# Mutating a nanobody against a Dreissena polymorpha protein

The starting design was a 118-residue nanobody (VHH) set against the cleavage/polyadenylation specificity factor A subunit N-terminal domain-containing protein of Dreissena polymorpha.

Target sequence, possibly a single domain: MLLCFAVDRCVVSPTGDKLYIINRLQHKLLTLARDGTLVATLTFPAVESPQDVHVTPACQVLLICGMQILQIDSEGRSKLATLVTDRDGVYFPLSVCFSSTTSSIIVGMLMNNNIMVFRVK

Starting nanobody: QVQLVESGGGLVQAGGSLRLSCVVSGSISSSYVNGWYRQAPGKQRELVAAIHSSGSTFYVDSVKGRFTISKDNAKKTVYLQMNSLKPEDTADYFCNLYDLTGRRPEVWGQGTQVTVSS

Co-folded model of the target and the binder:
Amino acid sequence: MLLCFAVDRCVVSPTGDKLYIINRLQHKLLTLARDGTLVATLTFPAVESPQDVHVTPACQVLLICGMQILQIDSEGRSKLATLVTDRDGVYFPLSVCFSSTTSSIIVGMLMNNNIMVFRVK
Amino acid sequence: QVQLVESGGGLVQAGGSLRLSCVVSGSISSSYVNGWYRQAPGKQRELVAAIHSSGSTFYVDSVKGRFTISKDNAKKTVYLQMNSLKPEDTADYFCNLYDLTGRRPEVWGQGTQVTVSS
């Protein structure tokens, strides 16, 4: 299966059954099945283009969009929650990952040499 | 292609105010961060304040409550209102633009000098 669109970020689910793709210019999160079939498209406000996506071992989809870290459902169809905002001290997030060892969201930011760590319960 | 021009610097007495302007020309993306940085002689350039395309703002602790960053989208202009100025604020002030789509390089203006006399 060939992909015919721009890819700024691409991650695979732990089970290998989903592929999550960011197109920043079109402000979209695309979700593909293993065979490359388009399962879902989420479009975001142009001023808050998606920056990064990460999938936890529990198949939770974490998305940086604007100044926030969102949780997206595993099918890529809807926002389940807003997990982190600028009220939590995150400014200009660029990268996100999840640490299973500490059950924490780790956030890299444009304007800071430090990382932010947010424990998830 | 994208250009930034700062203005509004000058000499001011301690406790005074200045308003810096940064006019952005050229084609810009819909998702970006505009920043104001400053550099005193012999020191590294440091962030002062920044504004996201969504309108969210950030300030370093040394300027909180004294400086306000804002933008006028129609004029493609970013402002830094500097109140209660101190001699420690003396520096060259630079505007920049960071493209969050990854399609364009970071752009800097030429700078405008602010001198605060005691």
């Amino acid at each position: 299966m060939l992909l015919c669109f721009a890819v700024d970020r691409c991650v695979v689910s732990p089970t290998g059954d989903k592929l999550y793709i960011i197109n920043r210019l079109q402000h979209k999160l695309l979700t593909l099945a293993r065979d490359g079939t388009l399962v879902a498209t989420l479009t975001f406000p142009a001023v808050e283009s998606p920056q990064d996506v990460h999938v936890t071992p529990a198949c939770q989809v974490l998305l940086i969009c604007g100044m926030q870290i969102l949780q997206i459902d595993s099918e890529g169809r809807s926002k389940l929650a807003t997990l982190v905002t600028d009220r939590d001290g995150v400014y200009f997030p660029l990268s996100v990952c999840f640490s299973s060892t500490t059950s924490s969201i780790i956030v890299g930011m444009l304007m800071n040499n430090n990382i932010m760590v947010f424990r998830v319960k | 292609q994208v250009q930034l021009v700062e203005s509004g610097g000058g000499l001011v007495q301690a406790g005074g105010s200045l308003r810096l302007s940064c006019v952005v020309s050229g084609s810009i993306s819909s998702s970006y961060v505009n920043g104001w940085y400053r550099q005193a002689p012999g020191k590294q350039r440091e962030l002062v304040a920044a504004i996201h395309s969504s309108g969210s703002t950030f300030y370093v602790d040394s300027v909180k409550g004294r400086f306000t960053i804002s933008k006028d989208n129609a004029k493609k202009t970013v402002y830094l209102q500097m109140n209660s100025l101190k001699p420690e604020d003396t520096a060259d002030y630079f505007c920049n633009l960071y493209d969050l789509t990854g399609r364009r390089p970071e752009v800097w203006g030429q700078g405008t000098q602010v001198t605060v006399s005691s």

Every structure and binding outcome here was predicted, not measured. Numbering is sequential along each chain and follows no antibody scheme, and residues belong to the nanobody unless marked as the target's.

All three binding loops met the target. In CDR1, Ser30 hydrogen-bonded to the backbone of target Ala46, Ser31 lay against target Val47, and Val33 touched target Phe92 and Leu110. CDR2 spread across target Val47, Glu48, Met67, Tyr91 and Phe92, while framework Leu47 met target Met111. In CDR3, Tyr98 rested on target Leu110, Leu100 engaged target Gln51, and Arg103 formed a salt bridge with target Asp8. Each variant was made from the best design so far, called the parent, and compared with it.

1. Incorporating lysine in place of Ser56 was predicted to leave affinity about the same. Both residues lay against target Met67 from this CDR2 position, so the added length and positive charge apparently found no useful partner. The starting design remained the parent.

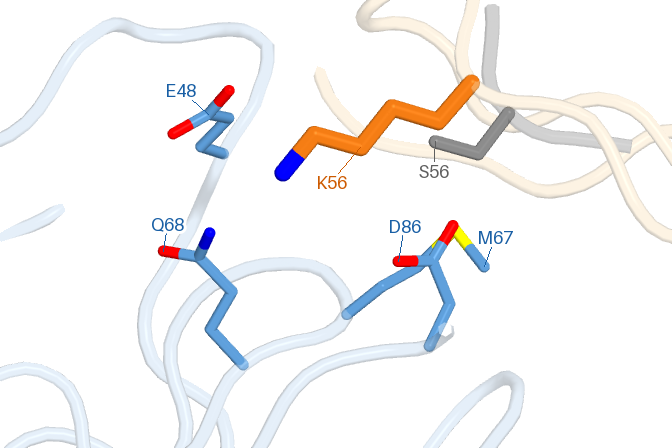
Lysine (orange) in place of Ser56 (gray), with target Glu48, Met67, Gln68 and Asp86 in blue. Here and below, any dashes link polar atoms that lie close in one sampled model; the description keeps to bonds found in a majority of the models.

2. With tyrosine in place of Ser53, the modelled interaction lost strength against the parent. This CDR2 serine had hydrogen-bonded to the backbone of target Val47. Tyrosine still touched that valine but bonded to the backbone of target Ser49 instead. Ser30 also let go of target Ala46, and Leu100 stopped packing against target Gln51, suggesting that the large ring shifted the neighboring loops.

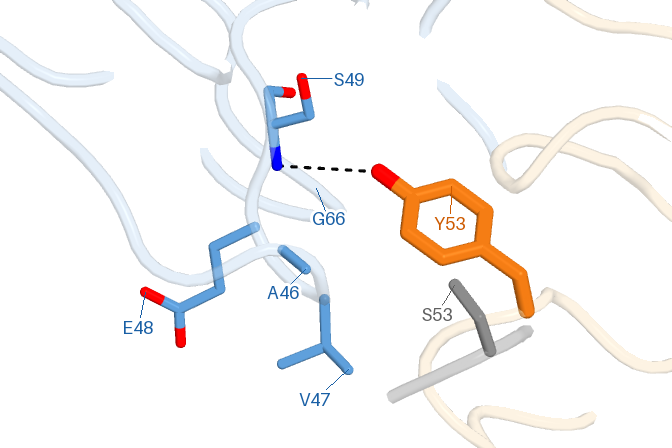
Tyrosine in place of Ser53, with target Ala46, Val47, Glu48 and Ser49.

3. With histidine in place of Leu100, the nanobody was expected to bind far worse. In CDR3, the leucine had rested against target Gln51 and hydrogen-bonded to it through its own backbone. The variant could not be placed reliably on the target, so a poor fit for the polar ring is only an inference.

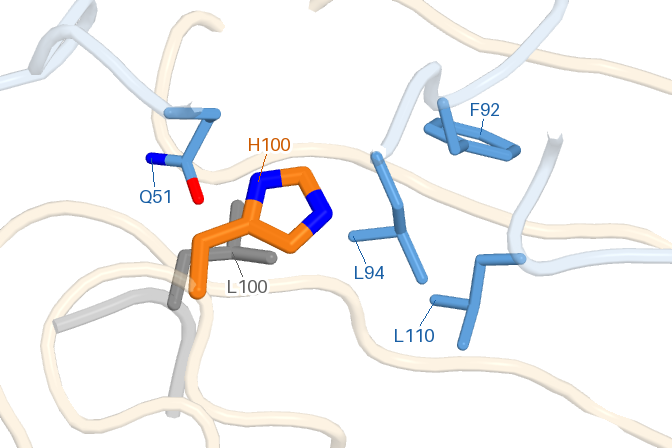
Histidine in place of Leu100, with target Gln51, Phe92, Leu94 and Leu110.

4. Methionine in place of Ser30 had a roughly neutral effect on predicted binding. It stayed against target Ala46 but lacked the serine's hydrogen bond to that residue's backbone. Either the bond mattered little or the larger nonpolar side chain made up for it. The mutation was not kept.

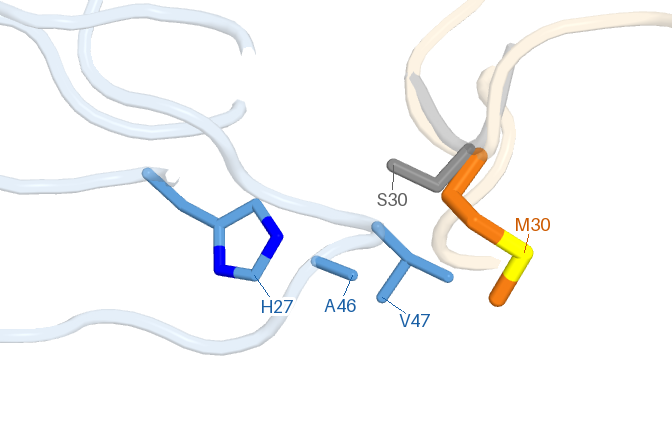
Methionine in place of Ser30, with target His27, Ala46 and Val47.

5. Putting serine in place of Thr101 did not appreciably alter computed affinity. This CDR3 threonine had grazed target Asp8 and Arg24, and serine grazed target Arg24 and Leu25. Val33 gained contact with target Met111, while Arg103 lost its salt bridge to target Asp8, which suggested that the bridge was dispensable. The parent stayed the same.

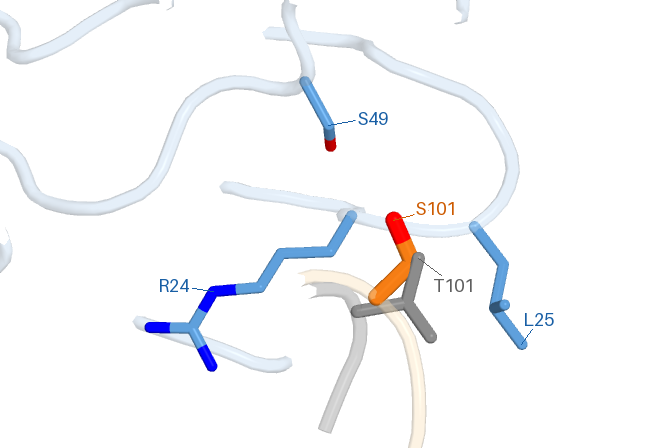
Serine in place of Thr101, with target Arg24, Leu25 and Ser49.

6. The variant with tyrosine in place of Leu100 made a weaker predicted interaction than the parent. The ring reached target Leu94 as well as Gln51, but the backbone hydrogen bond to that glutamine disappeared. Elsewhere, Val33 gained target Met111 and Ser56 lost target Met67. The wider contact apparently did not repay what was given up.

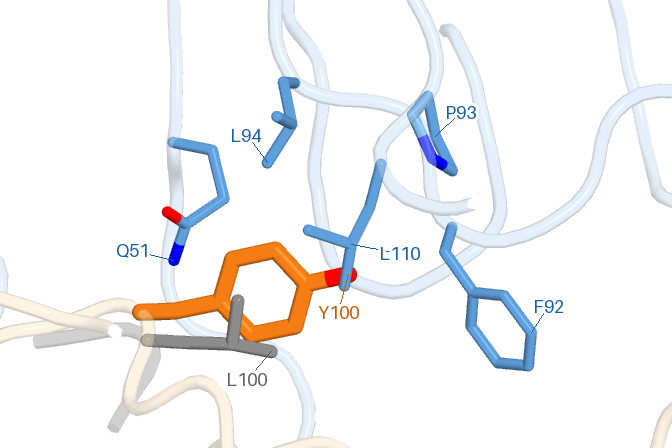
Tyrosine in place of Leu100, with target Gln51, Phe92, Leu94 and Leu110.

7. Given tryptophan in place of Ser31, the nanobody was predicted to bind much worse. The small serine had sat against target Val47, and no dependable bound arrangement emerged for the variant. There may simply have been too little room for an indole ring between CDR1 and this target loop.

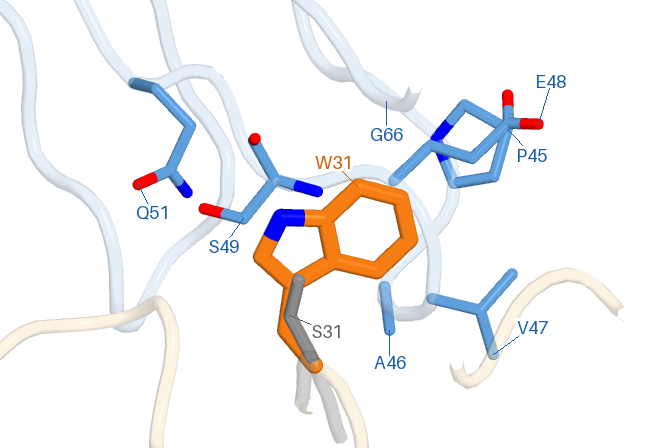
Tryptophan in place of Ser31, laid onto the parent's pose, with target Ala46, Val47, Glu48 and Ser49.

8. Threonine in place of Leu100 was strongly unfavorable for modelled binding. Where leucine had held target Gln51, the variant gave no trustworthy pose to inspect. Threonine is shorter, more polar and branched next to the backbone, and any of these could have spoiled the fit.

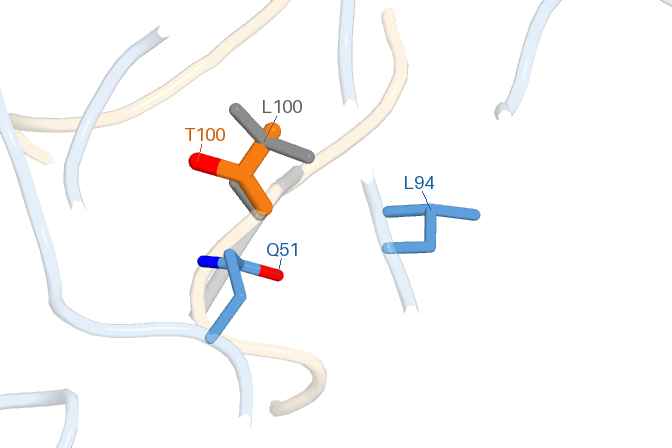
Threonine in place of Leu100, with target Gln51 and Leu94.

9. Incorporating methionine in place of Ser53 reduced predicted affinity. The hydrogen bond and packing with target Val47 vanished, and methionine found no lasting partner. Ser30 again lost target Ala46. New contacts formed from Ser54 to target Val47, Phe58 to target Met111 and the Thr101 backbone to target Arg24, but did not appear to compensate. Together with the tyrosine result, this suggested that position 53 suited a small hydroxyl side chain able to reach the valine's backbone.

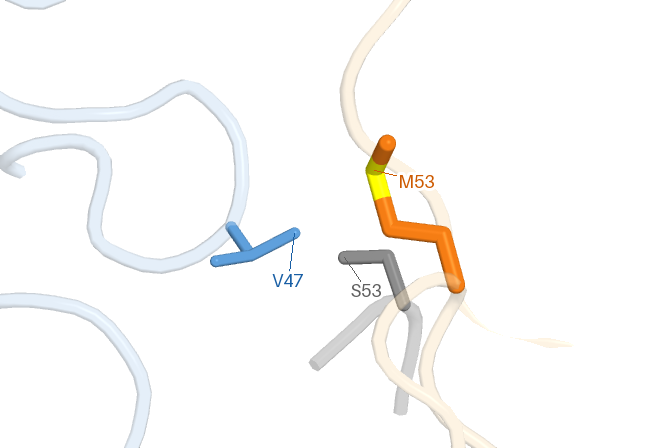
Methionine in place of Ser53, with target Val47.

10. With tryptophan in place of Pro105, the computed interaction gained strength over the parent. Neither residue touched the target consistently, but neighboring Arg104 now hydrogen-bonded to target Gln51 and lay against target Leu94. It also approached the like-charged target Arg24, and Arg103 lost its salt bridge to target Asp8. Replacing the rigid proline may have let CDR3 settle into a better shape overall. This variant became the parent.

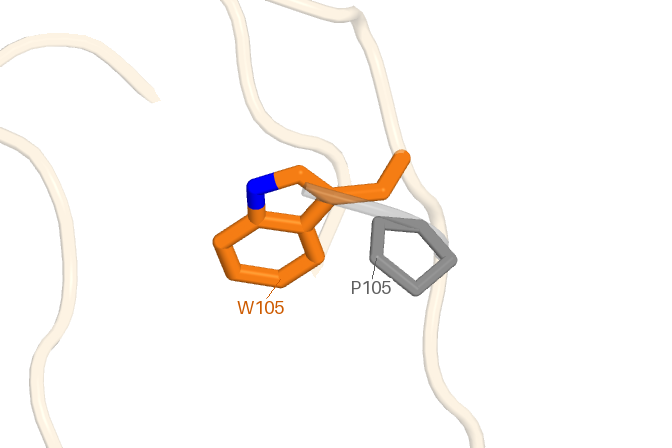
Tryptophan in place of Pro105, with no target residue near enough to be drawn.

11. With tyrosine in place of Phe58, the nanobody was expected to bind about as well as before. The CDR2 ring still lay against target Tyr91 and Phe92, though it no longer reached target Met111. The aromatic contact seemed to be what counted, with the hydroxyl adding nothing evident. Phe58 was retained.

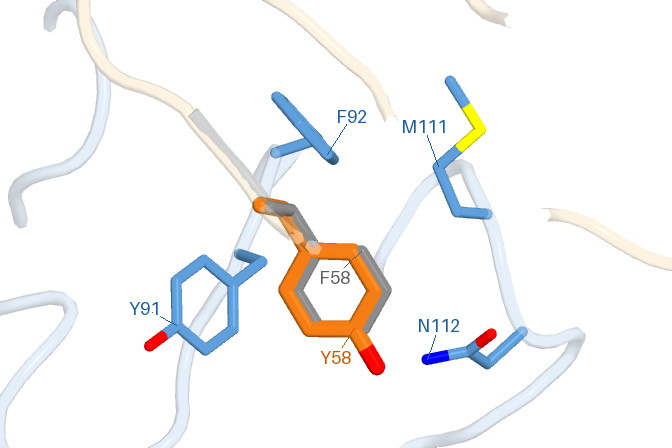
Tyrosine in place of Phe58, with target Tyr91, Phe92, Met111 and Asn112.

12. Methionine in place of Leu100 was unfavorable for predicted binding. It preserved both the packing and the backbone hydrogen bond with target Gln51, so the local contacts did not explain the result. Farther away, Val33 gained target Met111, but His52 and Ser54 lost target Glu48, and Ser53 stopped packing against target Val47. Leucine's shape may have helped seat the whole nanobody.

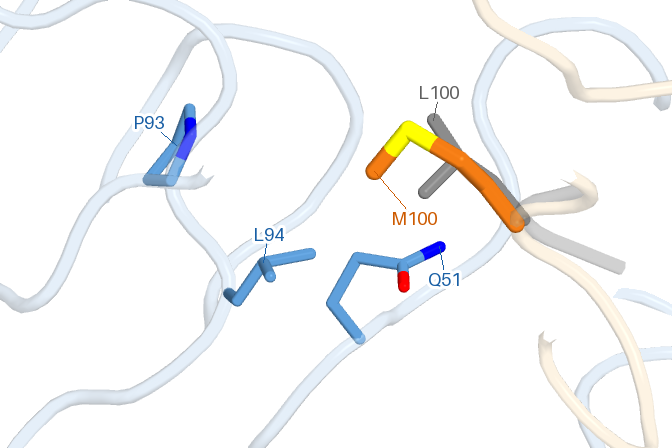
Methionine in place of Leu100, with target Gln51, Pro93 and Leu94.

13. Introducing glycine in place of Ser56 boosted predicted affinity. Serine had rested on target Met67, whereas glycine only brushed target Met67 and Phe92. His52 exchanged its contact with target Glu48 for one with target Gly66, and Val33 gained target Met111. Since lysine had made little difference here, glycine's small size or backbone freedom may have let CDR2 fit better. The mutation was carried forward alongside Trp105.

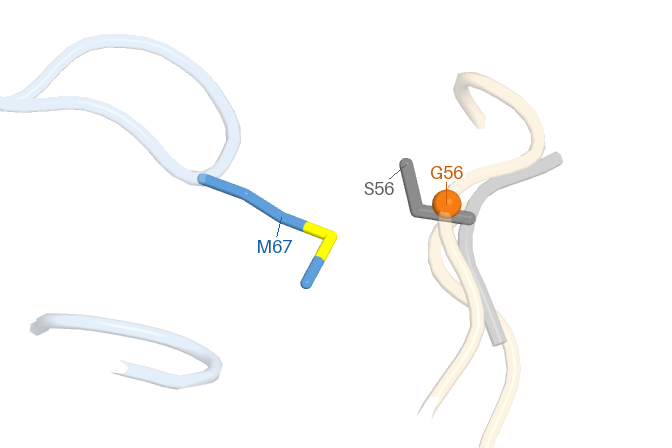
Glycine in place of Ser56, with target Met67.

14. When tyrosine in place of Phe58 was tried on this new parent, the modelled interaction kept about the same strength. Either ring lay against target Tyr91 and Phe92, supporting the idea that this aromatic patch accepted both. Phenylalanine again stayed.

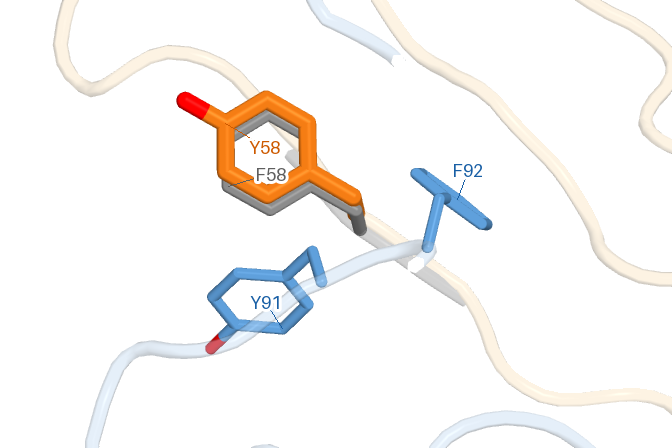
Tyrosine in place of Phe58, with target Tyr91 and Phe92.

15. Carrying tyrosine in place of Ser54, the nanobody was predicted to bind far worse. Both residues touched target Glu48, and the Gly102 backbone gained a hydrogen bond to target Arg24. However, packing was lost between Val33 and target Met111, His52 and target Gly66, and Ser53 and target Val47. The bulky ring plausibly kept its own contact while pushing its CDR2 neighbors away from theirs.

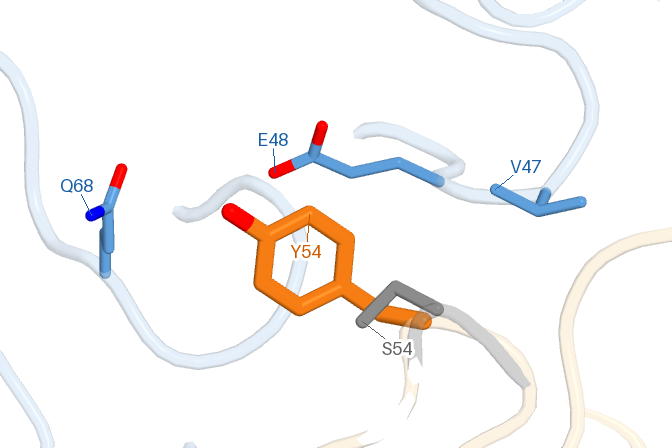
Tyrosine in place of Ser54, with target Val47, Glu48 and Gln68.

16. Tyrosine in place of His52 had a strongly unfavorable effect on computed binding. This CDR2 histidine had nestled among target Gly66, Met67 and Phe92. The variant's placement was too uncertain to read contacts from, but a longer ring may not have fitted that space.

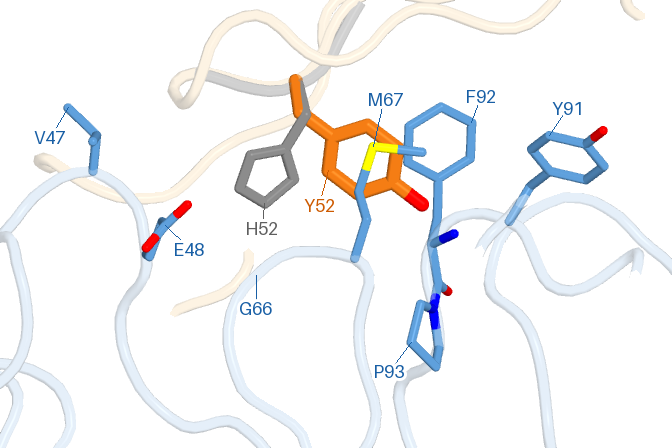
Tyrosine in place of His52, laid onto the parent's pose, with target Gly66, Met67, Tyr91 and Phe92.

17. Incorporating tyrosine in place of Thr101 sharply reduced predicted affinity. Threonine had lain against target Leu25, their backbones joined by a hydrogen bond. Tyrosine touched target Leu25, His27 and Ser49, and bonded to that histidine and to the leucine's backbone. Yet the backbone pairing was gone, as were the bond from Ser31 to the backbone of target Val47 and the contact of Val33 with target Met111. The local gains apparently came at the expense of the wider fit.

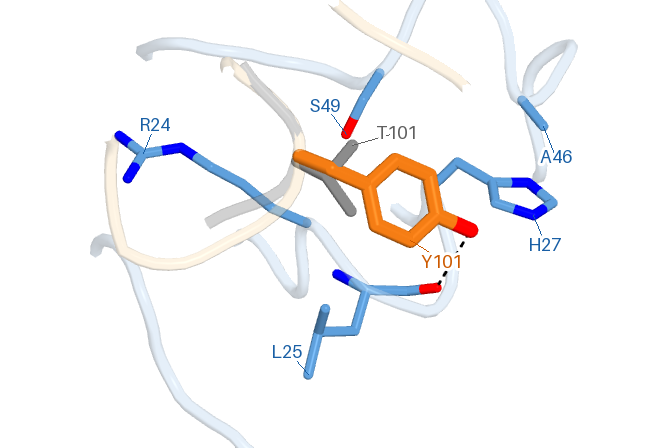
Tyrosine in place of Thr101, with target Arg24, Leu25, His27 and Ser49.

18. With threonine in place of Leu100, now alongside Gly56 and Trp105, the modelled interaction was much weaker than the parent's. Threonine only skimmed target Gln51 and made no backbone hydrogen bond to it. The bonds from Ser31 to target Val47 and from Thr101 to target Leu25 also disappeared, suggesting that leucine supported contacts well beyond its own.

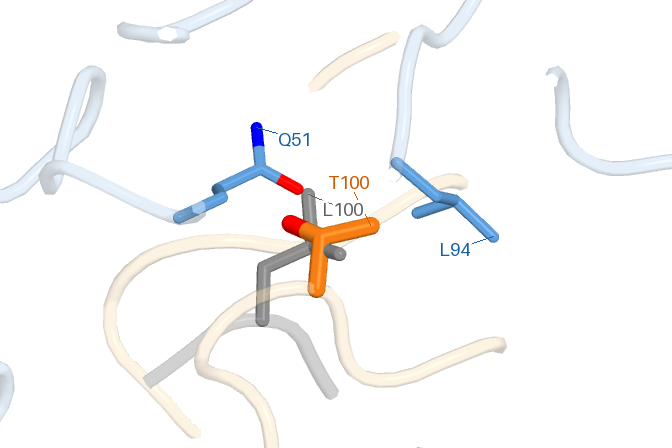
Threonine in place of Leu100, shown with target Gln51 and Leu94.

19. With tyrosine in place of Gly102, the nanobody was expected to bind better. This CDR3 glycine had grazed target Asp8 and Arg24, and tyrosine merely grazed target Leu25. Thr101 and Arg103 gained packing against target Arg24, although this brought two positive charges together. Ser30, Ser31 and Thr101 lost hydrogen bonds to the target backbone. These contacts did not clearly explain the gain, though replacing a flexible glycine may have steadied the loop. The mutation was kept.

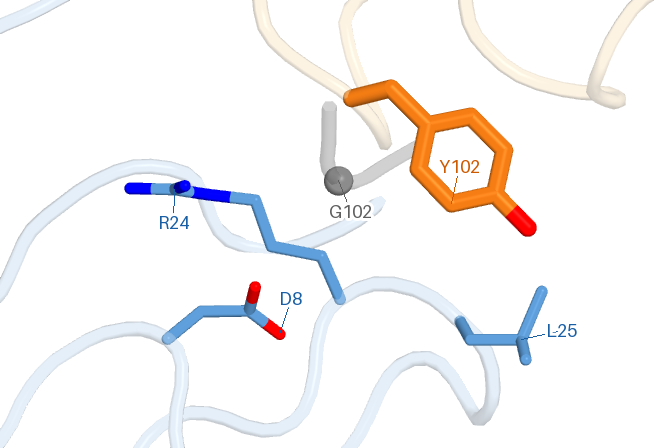
Tyrosine in place of Gly102, with target Asp8, Arg24 and Leu25.

The best design thus combined glycine in place of Ser56, tyrosine in place of Gly102 and tryptophan in place of Pro105. It was predicted to bind far better than the starting design, with a confidently modelled interface.

Final nanobody: QVQLVESGGGLVQAGGSLRLSCVVSGSISSSYVNGWYRQAPGKQRELVAAIHSSGGTFYVDSVKGRFTISKDNAKKTVYLQMNSLKPEDTADYFCNLYDLTYRRWEVWGQGTQVTVSS

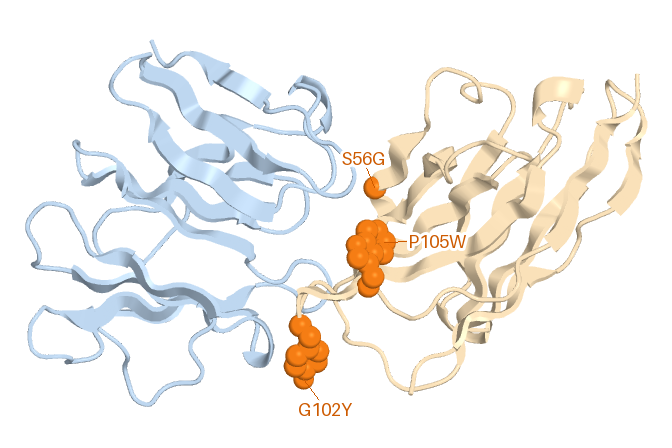
The whole final complex, with the target pale blue, the nanobody pale orange and the side chains that differ from the start as orange spheres.

For this target, the predictions favor covering the hydrophobic patch of target Met67, Tyr91, Phe92, Leu94, Leu110 and Met111 with mostly nonpolar and aromatic side chains. Val33, Leu47, Ala50, His52, Phe58 and Tyr98 did so in the final model, joined by Trp105, which by then lay against target Leu110 and Met111. Target Gln51 was held by Leu100 and by Arg103, which also bonded to the backbone of target Leu94. The original salt bridge to target Asp8 appeared unnecessary.

Among the residues tried, the predictions favor leucine at 100, histidine at 52, serine at 31, 53 and 54, and threonine or serine at 101. They accept serine or methionine at 30 and phenylalanine or tyrosine at 58. They prefer glycine at 56, tyrosine at 102 and tryptophan at 105, each of which seemed to help mainly through its neighbors. They argue against replacing Leu100, enlarging His52 or Thr101, or crowding the target's Ala46 to Ser49 loop with bulky side chains at 31, 53 or 54.